The target is anthranilate synthase, component II, from Chloracidobacterium.

Target sequence: MIVIVDNYDSFTFNLYQMLQMQTAEEVVVVRNDAVNLATLRDWRPTRIVLSPGPGRPDNPRDFGVCRDILLAATELAAPILGVCLGHQGIAVAYGGRAVQAPRIVHGKASEMVITADSPLFDGLPPRFAAMRYHSLVADEATLPDCLMVTARDAVEGIIMALQHRDWPVYGVQFHPESIGTPLGQRILANFLRC

Starting binder sequence: RRRRRRRRLTPKNRFVLRGLAERIEEQVGSKNKDAVRKIMRILDRFLSGEGVVDLDELEEIIEIAEENGYYQFAESFQLFLQQVQ

The two are predicted to dock like this:
């Protein structure tokens, strides 16, 4: 079972559709306030996806169970992908901050530059287009040592992907589930192999 | 021909369409009642009975969403259109 933890996002069902068409495993969608960590443990998910969403990753009302999942990552032993809000929440859960982006992005494709090896980007060109919908970013100045930057935008060098150095926890600021991210299906396929 | 533009909903596609309908009503229903009402009337027809999607009306939903600035929902319905064809 692959679990998408839904942070009340407009794109949650794009994530569902793109994952479900690439796997025989059941993909389920559960809202961040409709399940607790004990229930997730009992489900024994093979992978967990933390969806985009409105709000802030440091606000428990906005992020729900997602913080508990990240803090229990080794116990759950399932690869975790955080998208947009979920990506920001990875930085926050491990001791960093999310801050206002230099520029609010309302559905604009940007060029991504891969800056370190990651299973998520296996087989991708070193530069690729990805869609962005965000006002917050992971703060590089407070980024925890356990996290490694794996992609940046080409223009401002803003962190666009990160990964835990030891655990299968991955984040992308951009939207692999958007039509405006042509290689997004490949990124999600790579995650299913992590 | 108009009959070639209809598709029966699978259980998975019905789940997706219900999810989208619920999310639109939650996130934009109070902000633009006319646009949401138009979209919801069409979705309710698709989800009624055995579940049948009219591709022309689905394209109309996409157009309404784009015209009202609901770009993420428009993308979701565009992906759904690809899946149901």
């Amino acid at each position: 079972m692959i679990v998408i933890v839904d942070n009340y996002d407009s794109f949650t069902f794009n994530l569902y559709q793109m994952l479900q068409m690439q796997t025989a495993e059941e993909v389920v969608v559960v809202r961040n306030d409709a399940v607790n960590l004990a229930t997730l443990r009992d489900w024994r998910p093979t992978r967990i996806v933390l969806s985009p969403g409105p709000g802030r990753p440091d606000n428990p009302r906005d992020f729900g169970v997602c913080r508990d999942i990240l803090l229990a990552a080794t116990e759950l032993a399932a690869p975790i992908l955080g998208v947009c809000l979920g990506h920001q929440g990875i930085a926050v859960a491990y001791g960093g901050r999310a801050v206002q982006a230099p520029r609010i992005v309302h559905g604009k494709a940007s060029e991504m530059v891969i800056t370190a090896d990651s299973p998520l980007f296996d087989g991708l060109p070193p530069r690729f287009a990805a869609m962005r919908y965000h006002s917050l970013v992971a703060d590089e100045a407070t980024l925890p040592d356990c996290l490694m930057v794996t992609a940046r935008d080409a223009v401002e060098g803003i962190i666009m992907a990160l990964q835990h150095r030891d655990w299968p926890v991955y984040g992308v600021q951009f939207h692999p589930e958007s039509i405006g991210t042509p290689l997004g299906q490949r990124i999600l396929a790579n995650f299913l192999r992590c | 021909r108009r009959r070639r533009r209809r598709r029966r909903l699978t259980p998975k596609n019905r789940f997706v369409l219900r999810g989208l309908a619920e999310r639109i009503e939650e996130q934009v229903g109070s902000k633009n009642k006319d646009a949401v009402r138009k979209i919801m009337r069409i979705l309710d027809r698709f989800l009624s009975g055995e579940g049948v999607v009219d591709l022309d009306e689905l394209e109309e939903i996409i157009e309404i969403a784009e015209e009202n600035g609901y770009y993420q929902f428009a993308e979701s319905f565009q992906l759904f259109l690809q899946q149901v064809q």

Every structure and outcome here is computed, and none is measured in an experiment.

Q: In the first trial, does leucine in place of Gln78 make this a weaker binder?

A: Yes, it is predicted to be weaker, so the starting design remains the parent sequence. Position 78, in the binder's fourth helix, rests against the target's Ile179 with either side chain. Leucine might seem the natural partner for isoleucine, but it finds no new neighbor, and the binder's Arg23 loses touch with target Tyr8. The contacts offer little further explanation.

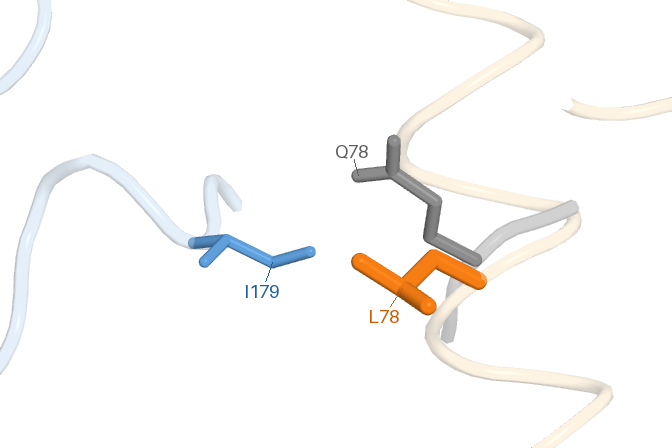
Leucine in place of Gln78 beside target Ile179, with the old side chain gray, the new one orange and target residues blue. Only one of the repeated predictions is pictured each time, with dashes for its possible hydrogen bonds; the description keeps to bonds found in a majority of the models.

Q: Is tyrosine in place of Arg23 an improvement or a regression?

A: A predicted improvement, and this becomes the parent sequence. In the binder's first helix, arginine forms a salt bridge with target Asp6 and touches Tyr8 and Asp9, but it also sits near the target's positive Arg31. Tyrosine lies against target Asp9 and Ser10, and relief from charge repulsion may outweigh the lost bridge. Elsewhere, binder Gln72 and Ser76 gain hydrogen bonds, while Gln27 loses its own and Glu22 loses its bridge to target Arg31.

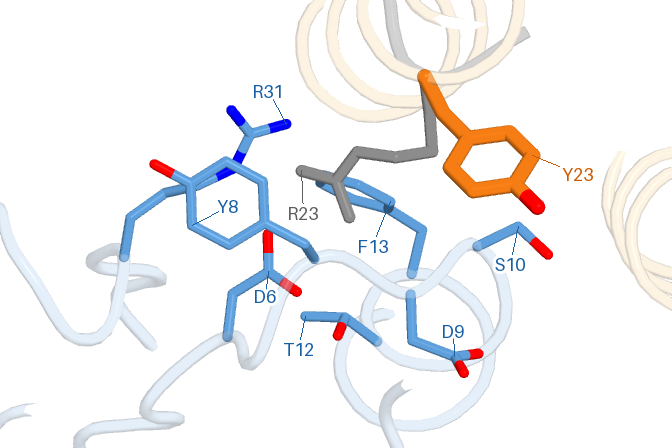
Tyrosine in place of Arg23, with target Asp6, Tyr8, Asp9, Ser10 and Arg31.

Q: What verdict would you give threonine in place of Val16?

A: Strongly unfavorable; predicted binding falls a long way. This first-helix valine nestles against the target's Tyr16 and Gln17, whereas threonine keeps only Gln17. The two side chains have similar shapes, so the likely trouble is a hydroxyl replacing a methyl group beside an aromatic ring. Binder Gln72 and Ser76 also lose their new hydrogen bonds.

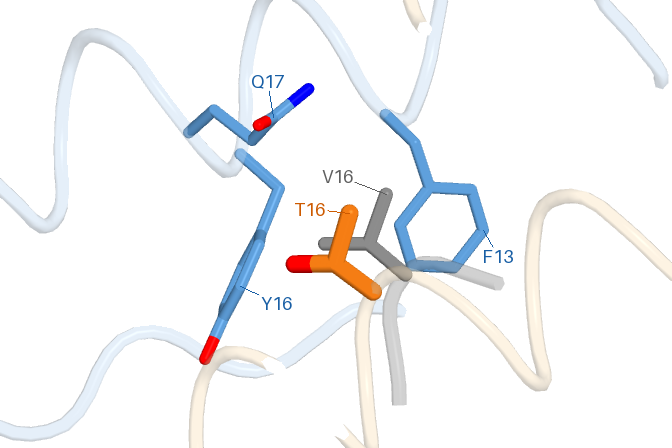
Threonine in place of Val16, with target Phe13, Tyr16 and Gln17.

Q: Is glutamate in place of Gln72 worth pursuing?

A: No, it is expected to bind worse. Both side chains reach from the fourth helix to the target's Phe11 and Tyr133. Glutamine, however, hydrogen-bonds to target Asp9, while glutamate loses that bond and sets a negative charge beside another. Repulsion is the probable cause.

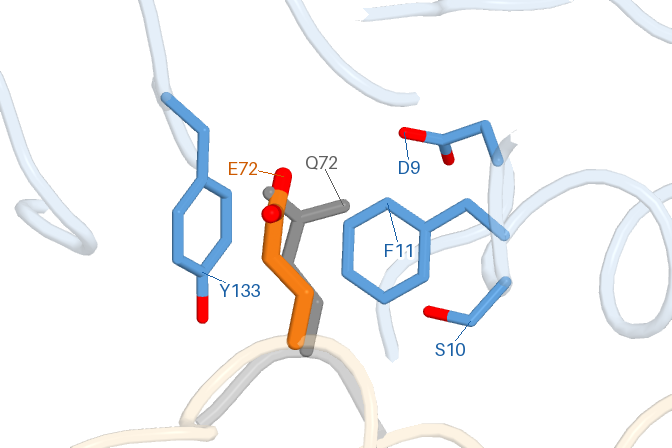
Glutamate in place of Gln72, with target Asp9, Phe11 and Tyr133.

Q: Would leucine in place of Ile24, together with arginine in place of Gln72, make the binder worse or better?

A: Better, by prediction, and both changes join the parent sequence. Arginine keeps the contacts with target Phe11 and Tyr133 and forms a salt bridge with Asp9. Binder Glu22 regains its bridge to target Arg31, and Tyr23 now hydrogen-bonds to target Asp6. Position 24 has no lasting contact with the target before or after. Charge pairing is an attractive explanation, given how glutamate fares at 72, but this trial cannot divide the credit.

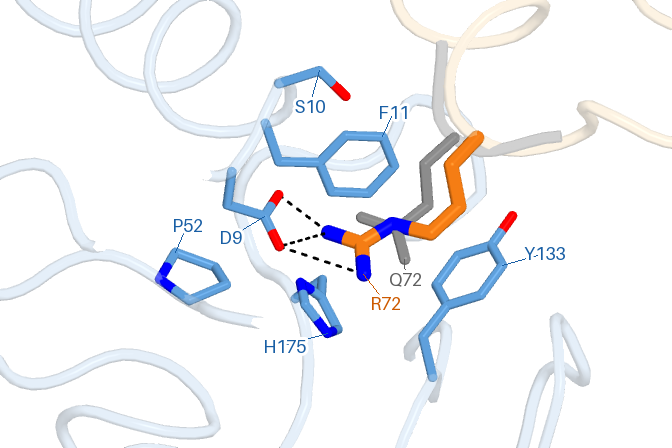
Arginine in place of Gln72, with target Asp9, Phe11 and Tyr133.

Q: Is complex formation favored or disfavored by methionine in place of Ala74?

A: Heavily disfavored in the model. Neither residue at this fourth-helix position makes steady contact with the target. Yet binder Tyr23 loses its hold on target Asp6 and Tyr8, even as Glu75 and Ser76 gain backbone hydrogen bonds across the interface. The larger side chain may disturb how the binder's helices fit together.

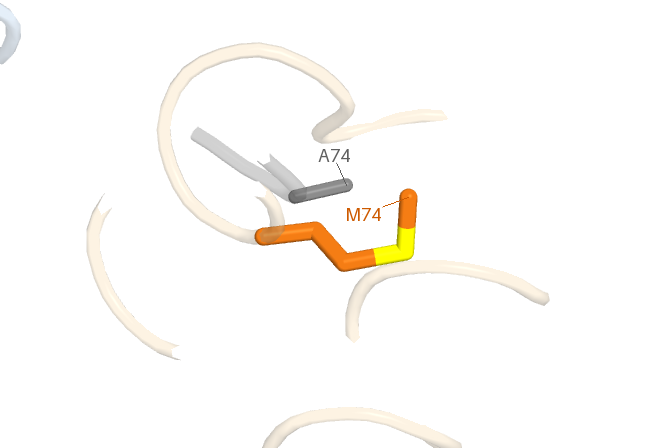
Methionine in place of Ala74, with no target residue near enough to draw.

Q: Do histidine in place of Gln27 and aspartate in place of Glu75 weaken the binder?

A: Yes, predicted binding is much weaker. At the end of the first helix, histidine leans on target Tyr8 but loses glutamine's hydrogen bond to that residue's backbone. In the fourth helix, glutamate lies against target Phe11 and Ile179 and hydrogen-bonds to Ser178. The shorter aspartate keeps Phe11 and Ser178 and adds bonds to Tyr133 and the Ile179 backbone, but no longer nestles against Ile179. Binder Glu22 also loses its salt bridge. Either change could be responsible.

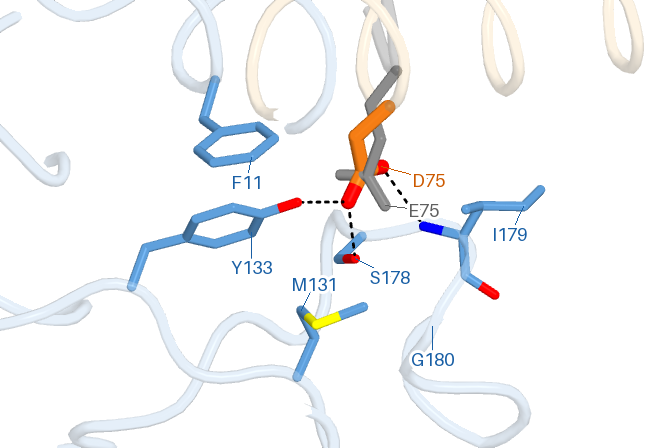
Aspartate in place of Glu75, with target Phe11, Tyr133, Ser178 and Ile179.

Q: Is isoleucine in place of Met40, with aspartate in place of Glu75, an improvement or a regression?

A: A large predicted regression. Position 40, in the binder's second helix, has no regular target partner in either form. Aspartate again trades nonpolar contact with target Ile179 for hydrogen bonds, while binder Glu22 loses target Arg31 and Tyr23 fits less closely against Asp6. Shortening the acid may pull the binder out of position, though an internal effect of isoleucine is also possible.

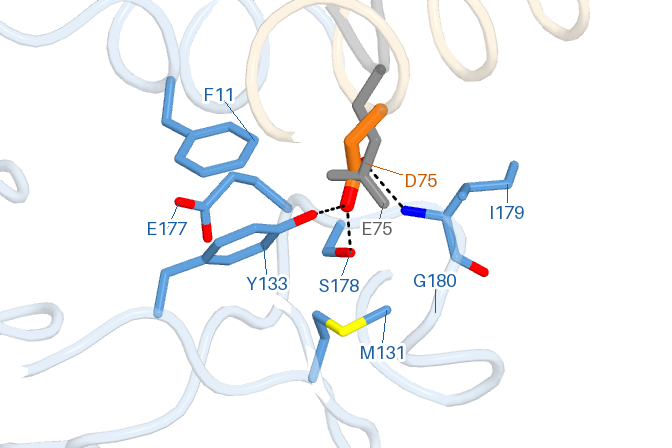
Aspartate in place of Glu75, near target Phe11, Tyr133, Ser178 and Ile179.

Q: What verdict would you give methionine in place of Ala74 combined with aspartate in place of Glu75?

A: Very unfavorable for predicted binding. The model cannot settle where this variant sits, so there are no reliable new contacts to compare with glutamate's hold on target Phe11, Ser178 and Ile179. Methionine already does badly alone, and aspartate does not rescue it.

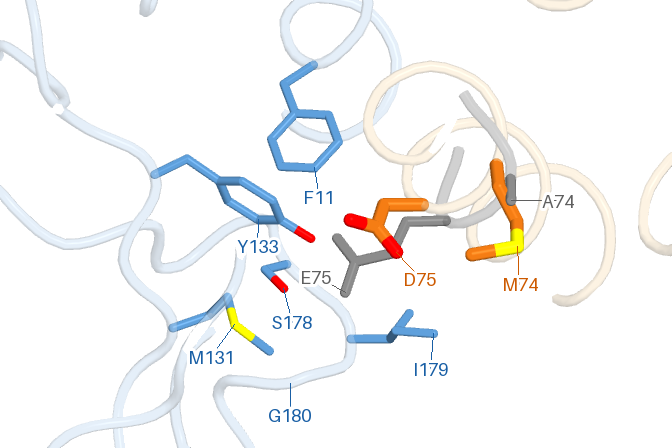
Aspartate in place of Glu75 and methionine in place of Ala74, laid onto the parent's pose near target Phe11, Ser178 and Ile179.

Q: Is phenylalanine in place of Lys12, with tryptophan in place of Glu26, worth pursuing?

A: No, it is predicted to bind far worse. In the parent's first helix, Lys12 lies along target Tyr16 and Gln20, and Glu26 just grazes target Arg31. With bulky rings replacing both flexible, charged side chains, no dependable placement emerges. Crowding is conceivable, but we cannot assign it to either position.

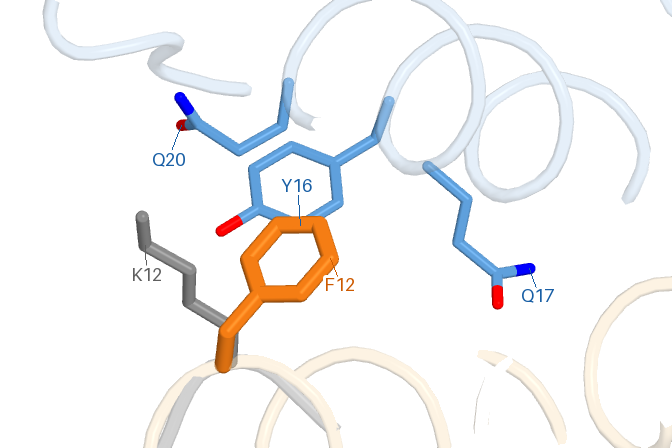
Phenylalanine in place of Lys12, laid onto the parent's pose beside target Tyr16, Gln17 and Gln20.

Q: Would phenylalanine in place of Tyr70, plus aspartate in place of Glu75, make binding worse or better?

A: Much worse, the model says. Position 70, in a binder loop, loses only a hydroxyl and has no stable target contact either way. Aspartate once more gains hydrogen bonds while giving up its snug fit against target Ile179, and binder Tyr23 loosens against target Asp6. Every variant with Asp75 so far does badly, which casts suspicion on it, although it always comes with another change.

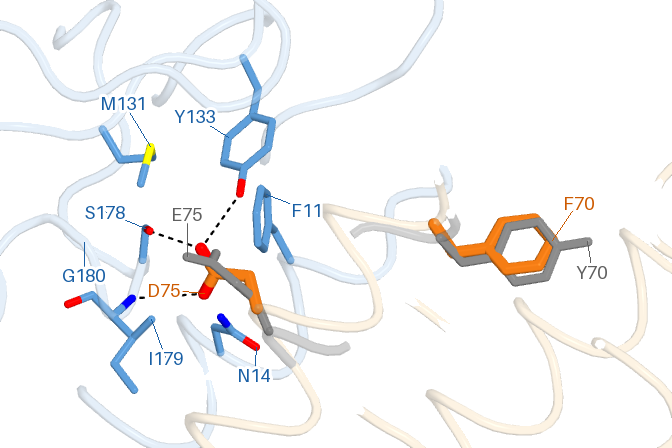
Aspartate in place of Glu75 and phenylalanine in place of Tyr70, with target Phe11, Tyr133, Ser178 and Ile179.

Q: Is complex formation favored or disfavored by methionine in place of Lys12 and leucine in place of Phe73?

A: Strongly disfavored, as computed. Methionine keeps lysine's target neighbors, Tyr16 and Gln20, and adds Gln17 and Met21. In the fourth helix, leucine scarcely reaches target Ser10, where phenylalanine sits firmly. New hydrogen bonds appear elsewhere, but binder Glu22 and Tyr23 lose their links to target Arg31 and Asp6. A wider footprint at one position evidently need not help the whole, and the two changes remain entangled.

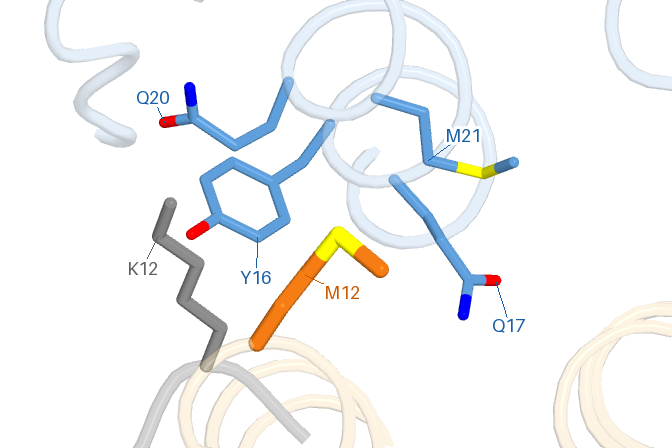
Methionine in place of Lys12, with target Tyr16, Gln17, Gln20 and Met21.

Q: Does histidine in place of Gln27, on its own, weaken the binder?

A: Yes, greatly, according to the prediction. Glutamine hydrogen-bonds to the backbone of target Tyr8, whereas histidine only brushes that residue. Binder Glu22 loses its salt bridge, and Tyr23 loosens against target Asp6. The ring probably cannot reproduce the reach and geometry of the flexible amide. This change could therefore explain the earlier loss with Asp75 by itself.

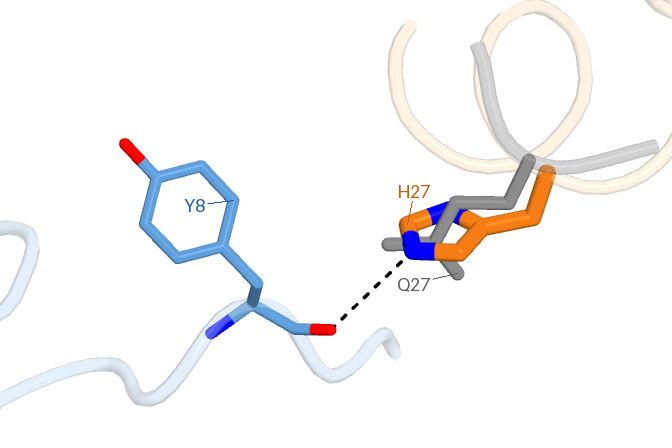
Histidine in place of Gln27, beside target Tyr8.

Q: Is aspartate in place of Phe15 an improvement or a regression?

A: A severe predicted regression. From the first helix, phenylalanine covers the target's Phe13, Tyr16 and Val29, a largely hydrophobic patch. With aspartate, the model finds no convincing arrangement of the complex. A small, charged group would presumably leave that patch poorly covered and be costly to remove from water.

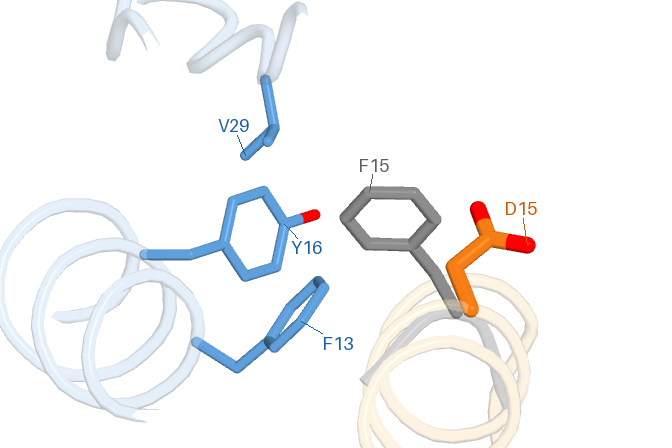
Aspartate in place of Phe15, laid onto the parent's pose beside target Phe13, Tyr16 and Val29.

Q: What verdict would you give lysine in place of Leu20?

A: Highly unfavorable; predicted binding drops sharply. This first-helix leucine fits against target Ser10 and Phe13, and the lysine variant cannot be placed with confidence. Neither neighbor offers a negative charge, so the likely problem is an unpaired positive charge where a nonpolar side chain fits well.

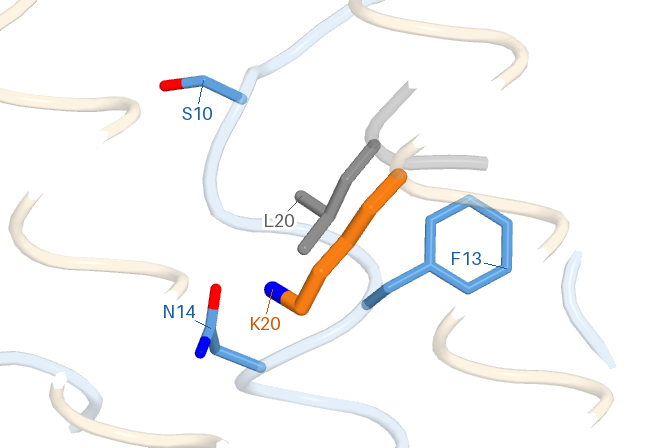
Lysine in place of Leu20, laid onto the parent's pose near target Ser10, Phe13 and Asn14.

Q: Is glycine in place of Glu26, with lysine in place of Gln78, worth pursuing?

A: No, it is expected to bind much worse. Lysine touches target Ile179 as glutamine does, while glycine gives up a faint contact with target Arg31. Binder Glu22 and Tyr23 also lose their links to target Arg31 and Asp6. Glycine tends to destabilize helices and may loosen this stretch, but lysine cannot be cleared, since leucine at 78 also keeps its contact and does worse.

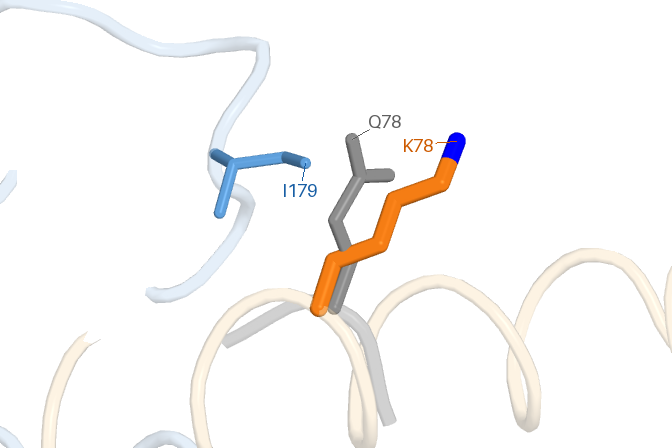
Lysine in place of Gln78, beside target Ile179.

Q: Would alanine in place of Ser76 make the binder worse or better?

A: Far worse in the prediction. This fourth-helix serine hydrogen-bonds to the target's Asn14. Alanine lacks the hydroxyl and makes only glancing contact with target Asn14 and Gln17. No other contact changes, which suggests that this small polar link matters a great deal.

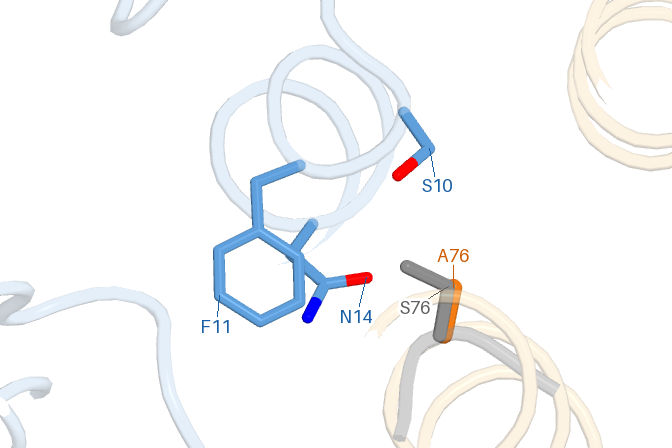
Alanine in place of Ser76, with target Ser10, Phe11 and Asn14.

The best design overall carries tyrosine in place of Arg23, leucine in place of Ile24 and arginine in place of Gln72. It is predicted to bind far better than the starting design, with a confidently modelled interface.

Final binder sequence: RRRRRRRRLTPKNRFVLRGLAEYLEEQVGSKNKDAVRKIMRILDRFLSGEGVVDLDELEEIIEIAEENGYYRFAESFQLFLQQVQ

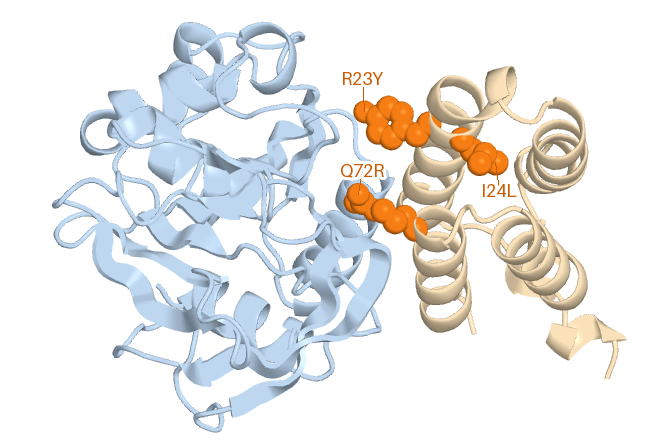
The final complex, with the target pale blue, the binder pale orange and side chains that differ from the start as orange spheres.

What, then, does this target want? The predictions favor a binder whose first helix brings nonpolar side chains, Phe15, Val16 and Leu20, to the target surface around Phe13, Tyr16 and Val29. Further along, they favor neutral, aromatic Tyr23, which in the final model hydrogen-bonds to both target Asp6 and Arg31. Beside it, binder Glu22 pairs with target Arg31, and Gln27 reaches the backbone of target Tyr8.

On the fourth helix, they favor a positive side chain at 72 facing target Asp9, though arginine is tested only alongside Leu24. They also favor a small hydroxyl at 76 for target Asn14, glutamine at 78 and, less certainly, the full length of Glu75 against target Phe11, Ser178 and Ile179. Binder Lys12, Phe73 and Leu79 complete much of the remaining contact surface.

The predictions argue against polar or charged groups at binder positions 15, 16 and 20, like charges beside target Asp9 or Arg31, histidine at 27, and added bulk at 74, even though that position lies off the interface. New contacts are no guarantee of predicted gain when they displace those already holding the two helices against the target.